# Designing a minibinder for a DUF4367 protein

The target is a DUF4367 domain-containing protein from Gammaproteobacteria. Its site consists of largely hydrophobic strands, together with helices and loops that carry several charged residues.

Target sequence: MDRNGIKSQYEISKPGYGDGYNVSLKLADDSLLVGFISNKEDAAIRIEQIREFGNAESNYHIYEMEEEESFYFMLSMNGSMSRDNILASSDMFDSRSELESIIKNVVRESQTTRIIDSTEI

Starting binder, a helical protein of 82 residues: RRFRELFQRLISSVRGEDKEALFAALFYAYLILRREGDEASDEVQEAMAKLRDNDPELDGIDFFSPDELENARKIVRSALAQ

Predicted structure:
Amino acid sequence: MDRNGIKSQYEISKPGYGDGYNVSLKLADDSLLVGFISNKEDAAIRIEQIREFGNAESNYHIYEMEEEESFYFMLSMNGSMSRDNILASSDMFDSRSELESIIKNVVRESQTTRIIDSTEI
Amino acid sequence: RRFRELFQRLISSVRGEDKEALFAALFYAYLILRREGDEASDEVQEAMAKLRDNDPELDGIDFFSPDELENARKIVRSALAQ
């Protein structure tokens, strides 16, 4: 496929205010929120953690926001959903089955080595 | 639906002293606005960055547990009902 048909990449960007960096995994139709991270060395570490744990569907946990018909998933290191073990979060979606399909894509695409750093040139 | 108005309502809801609760509420609002395709999500993200930069209690917090996110939902819904 040409470049327009394959869109997965990690992106590092600078927010309009504050120190630190926004990091995300961009897919063709979706993004995965990696975090707001203090420095680029820590961003690289987080990306490697996502590569390490993100290749197993069992590390993705689906939740429903009560009373809203909204679903999301979070990637964790070990099945624990404490704040310290969460590596990434999805956006909100209207359907659990849509999210399950997205997880299969993220499992594959999290392995990308493509990193775009928009804070440089 | 102005970000500044929501922000003031959120501060009132969490009494301004609970920075983690405010940060979690902003994170939830960010996710809702992104789902709706509302550009105000960028303003919320900037507010999150400013809050984190100014409050050392928030250093290192990128995410909240599902239970913490449910609590954030309650806070935001209460603020929006005002």
């Amino acid at each position: 496929m040409d470049r327009n048909g394959i869109k997965s990449q990690y992106e590092i960007s600078k927010p309009g205010y504050g120190d630190g960096y926004n990091v995300s995994l961009k897919l063709a139709d979706d993004s995965l929120l990696v975090g707001f991270i203090s420095n680029k060395e820590d961003a690289a570490i987080r990306i490697e953690q996502i590569r390490e744990f993100g290749n197993a569907e069992s590390n993705y946990h689906i939740y429903e926001m009560e009373e809203e018909e909204s679903f999301y998933f979070m990637l964790s290191m070990n099945g624990s959903m404490s704040r310290d073990n969460i590596l990434a979060s999805s956006d909100m979606f209207d359907s659990r089955s849509e999210l399950e399909s997205i997880i299969k894509n993220v499992v594959r695409e999290s392995q990308t080595t493509r990193i775009i750093d928009s804070t440089e040139i | 639906r102005r970000f500044r108005e929501l922000f003031q309502r959120l501060i009132s809801s969490v009494r301004g002293e609970d920075k983690e609760a405010l940060f979690a509420a902003l994170f939830y609002a960010y996710l809702i606005l992104r789902r709706e395709g509302d550009e105000a999500s960028d303003e919320v993200q900037e507010a999150m960055a400013k809050l984190r930069d100014n409050d050392p209690e928030l250093d290192g917090i990128d995410f909240f547990s599902p239970d913490e996110l449910e609590n954030a939902r309650k806070i935001v819904r209460s603020a929006l009902a005002q």

Every structure and effect on binding described here is computed, not measured. Each candidate makes one or more substitutions in the incumbent, the best binder so far.

## Helical contacts across the site

What do E20R, R52Y, D59A and E70L do to the predicted strength of the complex?

They weaken it greatly. In the incumbent, Glu20 forms a salt bridge with target Arg83, while binder Arg52 and Glu70 hydrogen-bond to the target's backbone. An arginine facing Arg83 could be repelled, but the candidate cannot be placed reliably on the target, and no single substitution can be blamed.

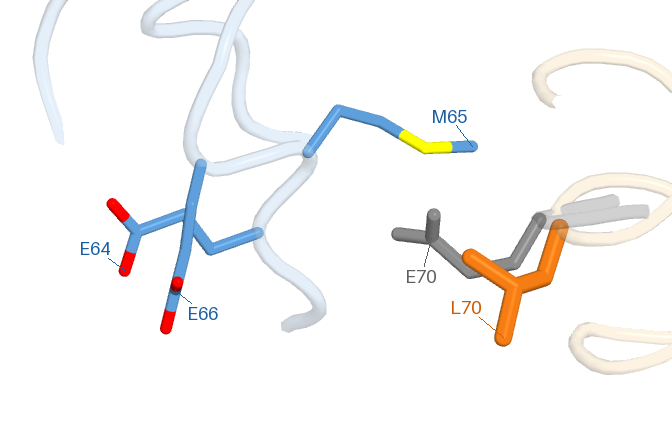
E70L near target Glu64, Met65 and Glu66, with the old side chain gray, the new one orange and target residues blue. Each close-up shows one of several predicted models, with close polar atoms joined by dashes; some don't hold up in repeat predictions, and the text doesn't count them.

Give a verdict on L31Y with L69Y: tighter, looser or the same predicted binding?

Much looser. Binder Leu31 rests against target Met92, and binder Leu69 against target Tyr72. Tyrosine may be too bulky or polar for one or both places, though there is no trustworthy model of the new contacts.

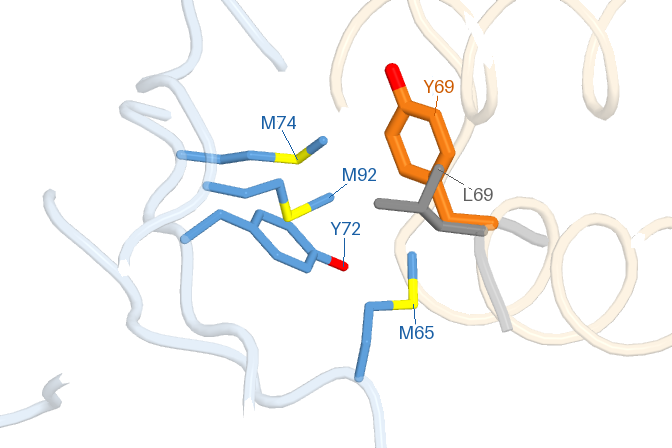
L69Y with target Met65, Tyr72, Met74 and Met92.

If we make A49D, do we lose affinity?

No, predicted affinity is roughly kept, and the incumbent stays. Ala49, on binder helix 3, only grazes target Tyr17 and Phe36. Aspartate meets target Pro15 and Tyr17 and hydrogen-bonds to the Gly16 backbone. Binder Arg52 meanwhile loses its bond to the backbone of target Phe36, perhaps cancelling the gain.

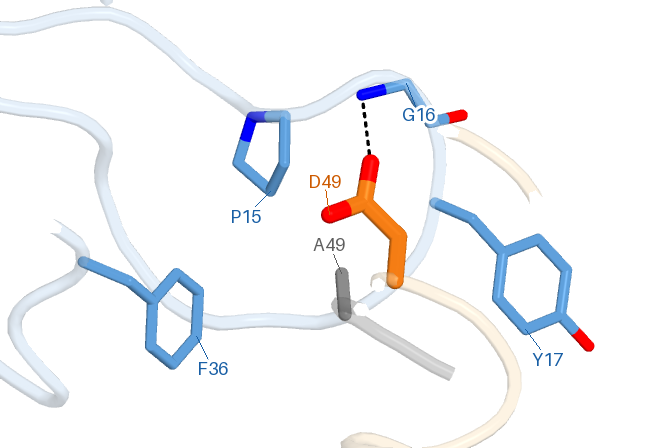
A49D with target Pro15, Gly16, Tyr17 and Phe36.

## Helix 2, the binder's loop and their surroundings

Would F27Y with R35K tighten or loosen the modelled grip on the target?

They tighten it, and both carry forward. On binder helix 2, Lys35 keeps arginine's hydrogen bond to target Ser70 and contact with Met92, adding packing against Ser70, Phe93 and Asp94 and a salt bridge to Asp94. Binder Tyr27 brushes target Ser89, where phenylalanine has no lasting contact. The slimmer lysine seems to suit this acidic edge, but the pair shares the credit here.

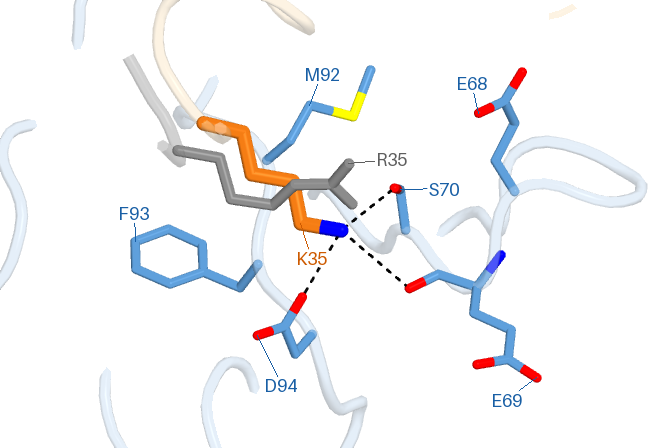
R35K with target Ser70, Met92, Phe93 and Asp94.

Would you expect R1M, Y28F, F63L and E68D to loosen this binder's hold?

No, the predicted hold tightens, and this candidate becomes the incumbent. Binder Phe28 gives up tyrosine's hydrogen bond to target Glu68 but lies against Met65, Glu68 and Met92. In the binder's loop, Leu63 keeps target Ile86, Leu87 and Ala88, trading Gly35 and Ser89 for Val34. Binder Asp68 preserves the salt bridge to target Arg83, and position 1 remains out of contact. Better hydrophobic fit is plausible, although no substitution is isolated.

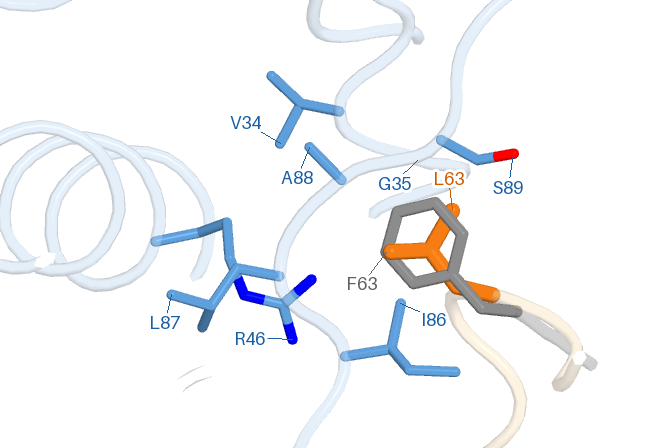
F63L with target Val34, Ile86, Leu87 and Ala88.

True or false: with E46D and R77Y, the binder is no longer predicted to bind as well as the incumbent.

True, it binds less well in the prediction. Either acid at binder position 46 touches target Tyr17. On binder helix 5, however, Arg77 forms salt bridges with target Glu67 and Glu68, which tyrosine scarcely reaches. The lost charge pairing is the likelier cause.

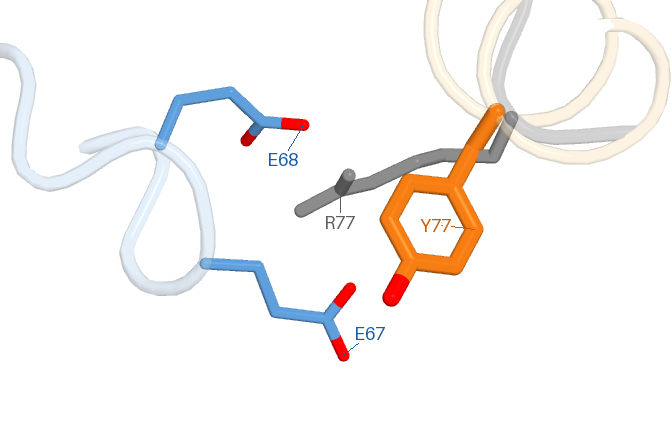
R77Y with target Glu67 and Glu68.

What does K50M do to the computed strength of the complex?

Nothing notable, so it is not kept. Lys50, on binder helix 3, only skims target Tyr17, and methionine finds no steady partner. There appears to be little here to lose.

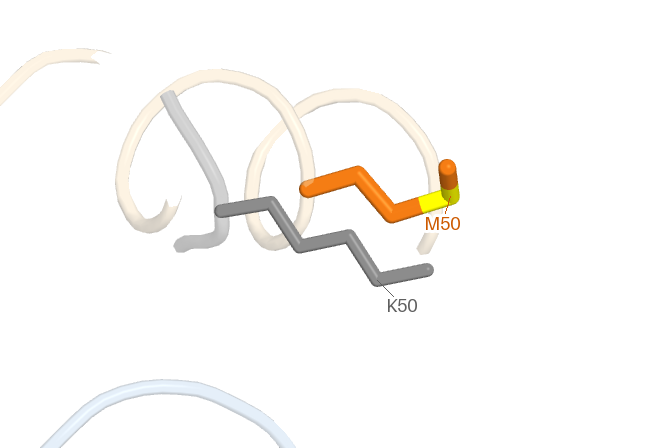
K50M, with no target residue near enough to draw.

Is predicted binding tighter, looser or the same with K35R?

Looser. Arginine at binder position 35 still bonds to target Ser70 and Asp94 and adds a hydrogen bond to the Glu68 backbone, but loses lysine's packing against Ser70, Met92 and Phe93. Binder Phe28 and Ile32 also shed contacts. This reversal isolates lysine's advantage and suggests that shape matters even when charge is unchanged.

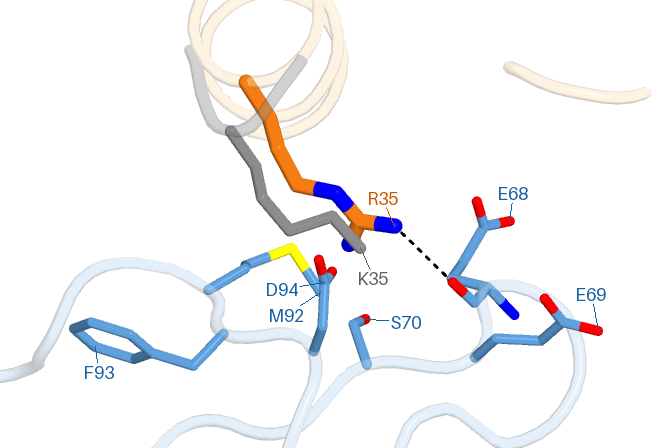
K35R with target Glu68, Ser70, Met92, Phe93 and Asp94.

## Helix 5 and the charged contacts

Does P66A cost us affinity?

Yes, predicted affinity falls. Pro66, on binder helix 5, nestles against target Tyr63, Met74 and Met81, whereas alanine reaches only Tyr63. The ring probably fills this hydrophobic patch better and may also steady the backbone.

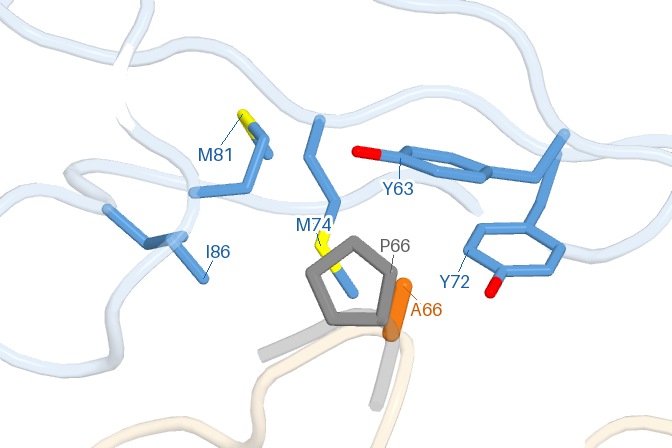
P66A with target Tyr63, Met74 and Met81.

Would I11E, R34K, E46L and M48Q tighten or loosen the expected grip?

They loosen it sharply. The incumbent's Arg34 pairs with target Asp91, its Glu46 touches target Tyr17, and its Met48 leans on target Phe36. Binder Ile11 has no stable target contact. Making positions 11 and 48 polar might disturb the binder's own fold, but without a dependable model of the complex the cause stays open.

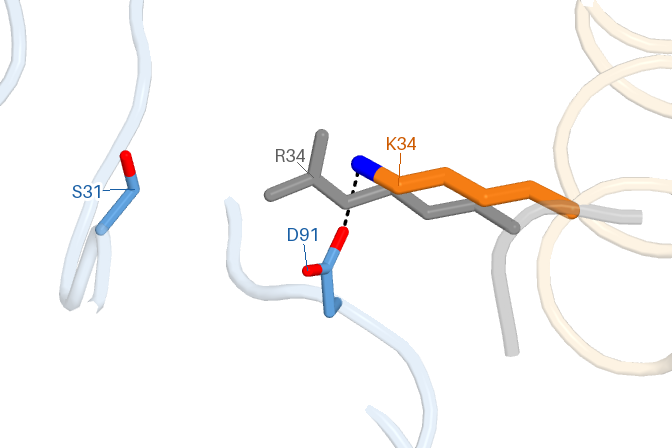
R34K with target Ser31 and Asp91.

Should we expect E20Q, R34Y, K50S and D62S to loosen the hold?

Yes, the modelled hold loosens. Binder Gln20 and Ser62 make hydrogen bonds in place of salt bridges to target Arg83 and Arg46, respectively. Binder Tyr34 loses the bridge to target Asp91, while position 50 stays marginal. Removing charge pairs may be costly, but these losses need not matter equally.

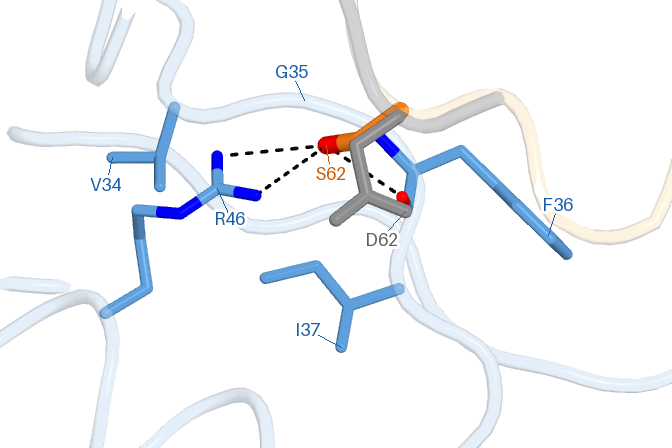
D62S with target Phe36, Ile37 and Arg46.

True or false: P66M with R73L leaves predicted binding below the incumbent's.

True, and far below. Binder Met66 keeps target Tyr63 but loses Met74 and Met81, as alanine does, so a longer hydrophobic chain seems no replacement for the ring. Binder Leu73 retains target Met65 but forfeits arginine's salt bridges to target Glu67 and Glu68. Both losses may contribute.

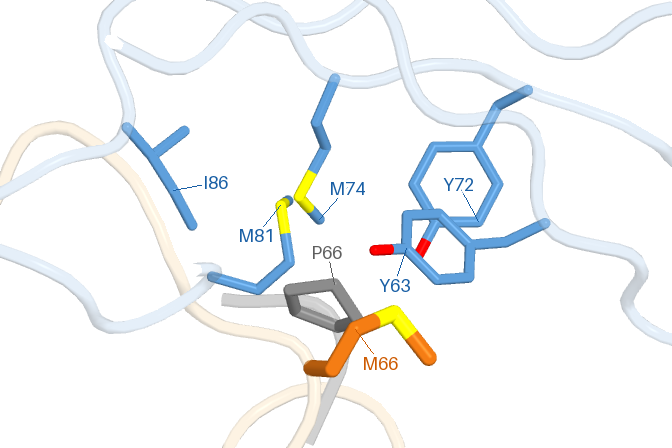
P66M with target Tyr63, Met74 and Met81.

How does K50E affect the predicted strength of the complex?

Hardly at all, and the incumbent stands. Glutamate drops lysine's faint contact with target Tyr17 and gains no other. Tolerance of a reversed charge suggests that binder position 50 contributes little.

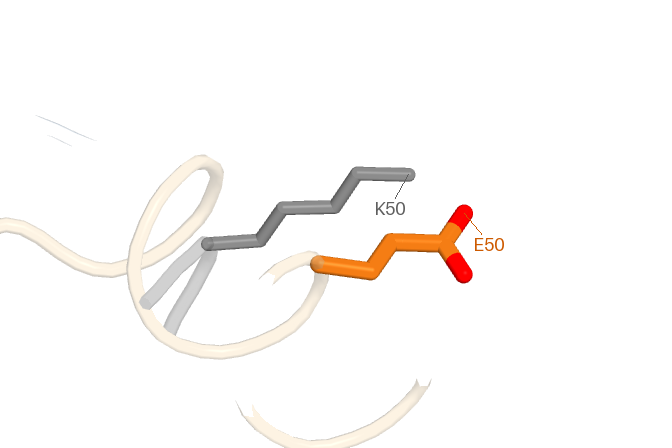
K50E, with no target residue within drawing range.

What is the verdict on R73Y: tighter, looser or the same?

Looser, by prediction. Binder Tyr73 lies against target Met65, Glu67 and Glu68 and hydrogen-bonds to Glu67, but arginine's salt bridges are gone. Binder Phe28 and Ile32 also lose touch with target Glu68. These acids appear to prefer a positive partner even to a well-packed neutral one.

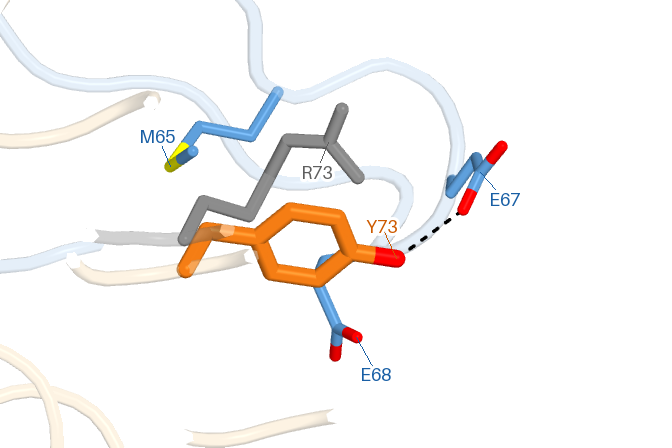
R73Y with target Met65, Glu67 and Glu68.

## Around the target's Phe36 strand

Would D62S alone tighten or loosen the predicted grip?

It tightens it, giving a new incumbent. In the binder's loop, Asp62 pairs backbone to backbone with target Phe36, touches Ile37 and forms a salt bridge with Arg46. Serine keeps the backbone pairing, adds another hydrogen bond to the Phe36 backbone and hydrogen-bonds to Arg46. Its hydroxyl can donate a hydrogen bond, unlike a carboxylate, which may suit the strand's edge. The earlier setback involving D62S therefore probably reflects the accompanying substitutions.

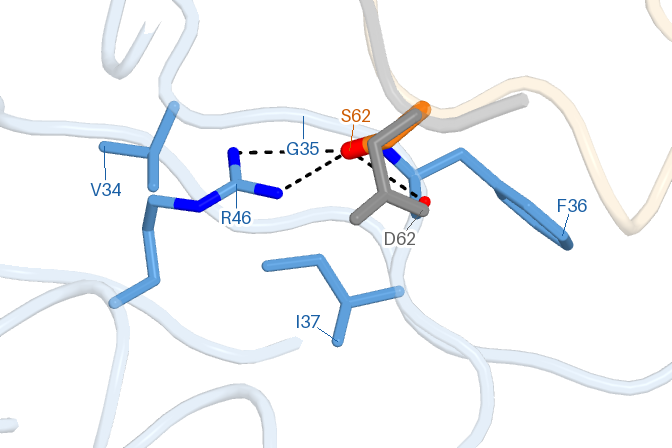
D62S with target Val34, Gly35, Phe36, Ile37 and Arg46.

If we make K50R and D59K, do we lose affinity?

No, computed affinity is about the same, and neither is adopted. Binder Arg50 settles against target Tyr17. On binder helix 4, Lys59 removes a like-charge pairing with target Asp19, but gives up a hydrogen bond to that residue's backbone and most contact with Phe36. Gains and losses may balance.

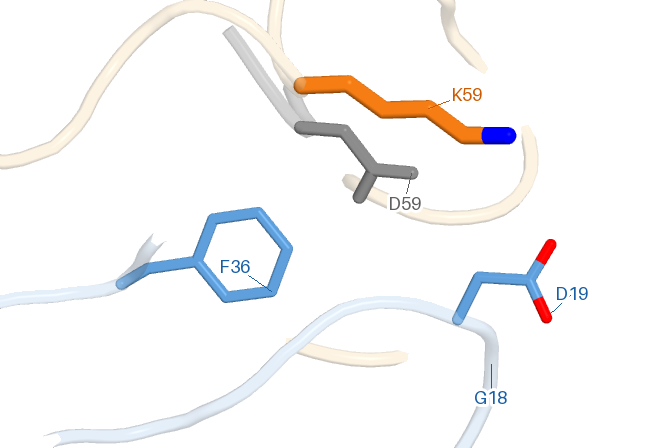
D59K with target Gly18, Asp19 and Phe36.

## The whole interface

The best design carries R1M, F27Y, Y28F, R35K, D62S, F63L and E68D, and is predicted to bind far better than the starting binder.

Its sequence: MRFRELFQRLISSVRGEDKEALFAALYFAYLILRKEGDEASDEVQEAMAKLRDNDPELDGISLFSPDDLENARKIVRSALAQ

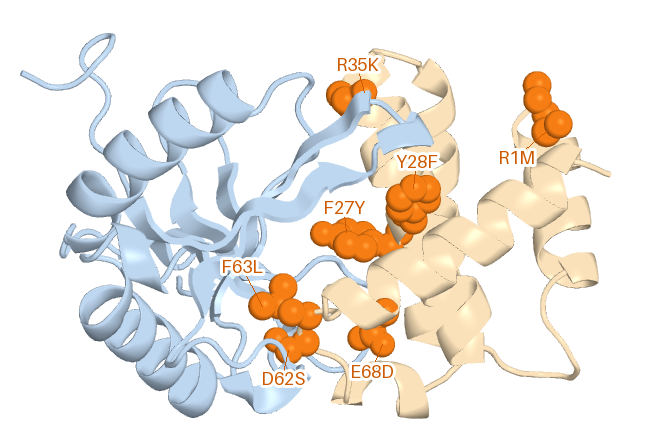
The final complex, with the target pale blue, the binder pale orange and side chains that differ from the start as orange spheres.

Single substitutions give the clearest guidance. The predictions favor a binder with lysine at 35 to meet target Ser70, Met92 and Asp94, serine at 62 beside the Phe36 backbone, proline at 66 against Tyr63, Met74 and Met81, and arginine at 73 facing Glu67 and Glu68.

With less certainty, since they are tested only in groups, the predictions favor hydrophobic Phe28, Leu31, Leu63 and Leu69 on the binder, positive Arg34 and Arg77 opposite the target's acids, and acidic side chains at 20 and 68 opposite target Arg83. Binder position 50 tolerates varied chemistry. The predictions disfavor neutral residues at 73 or 77, arginine at 35, replacing Pro66, and putting tyrosines at both 31 and 69.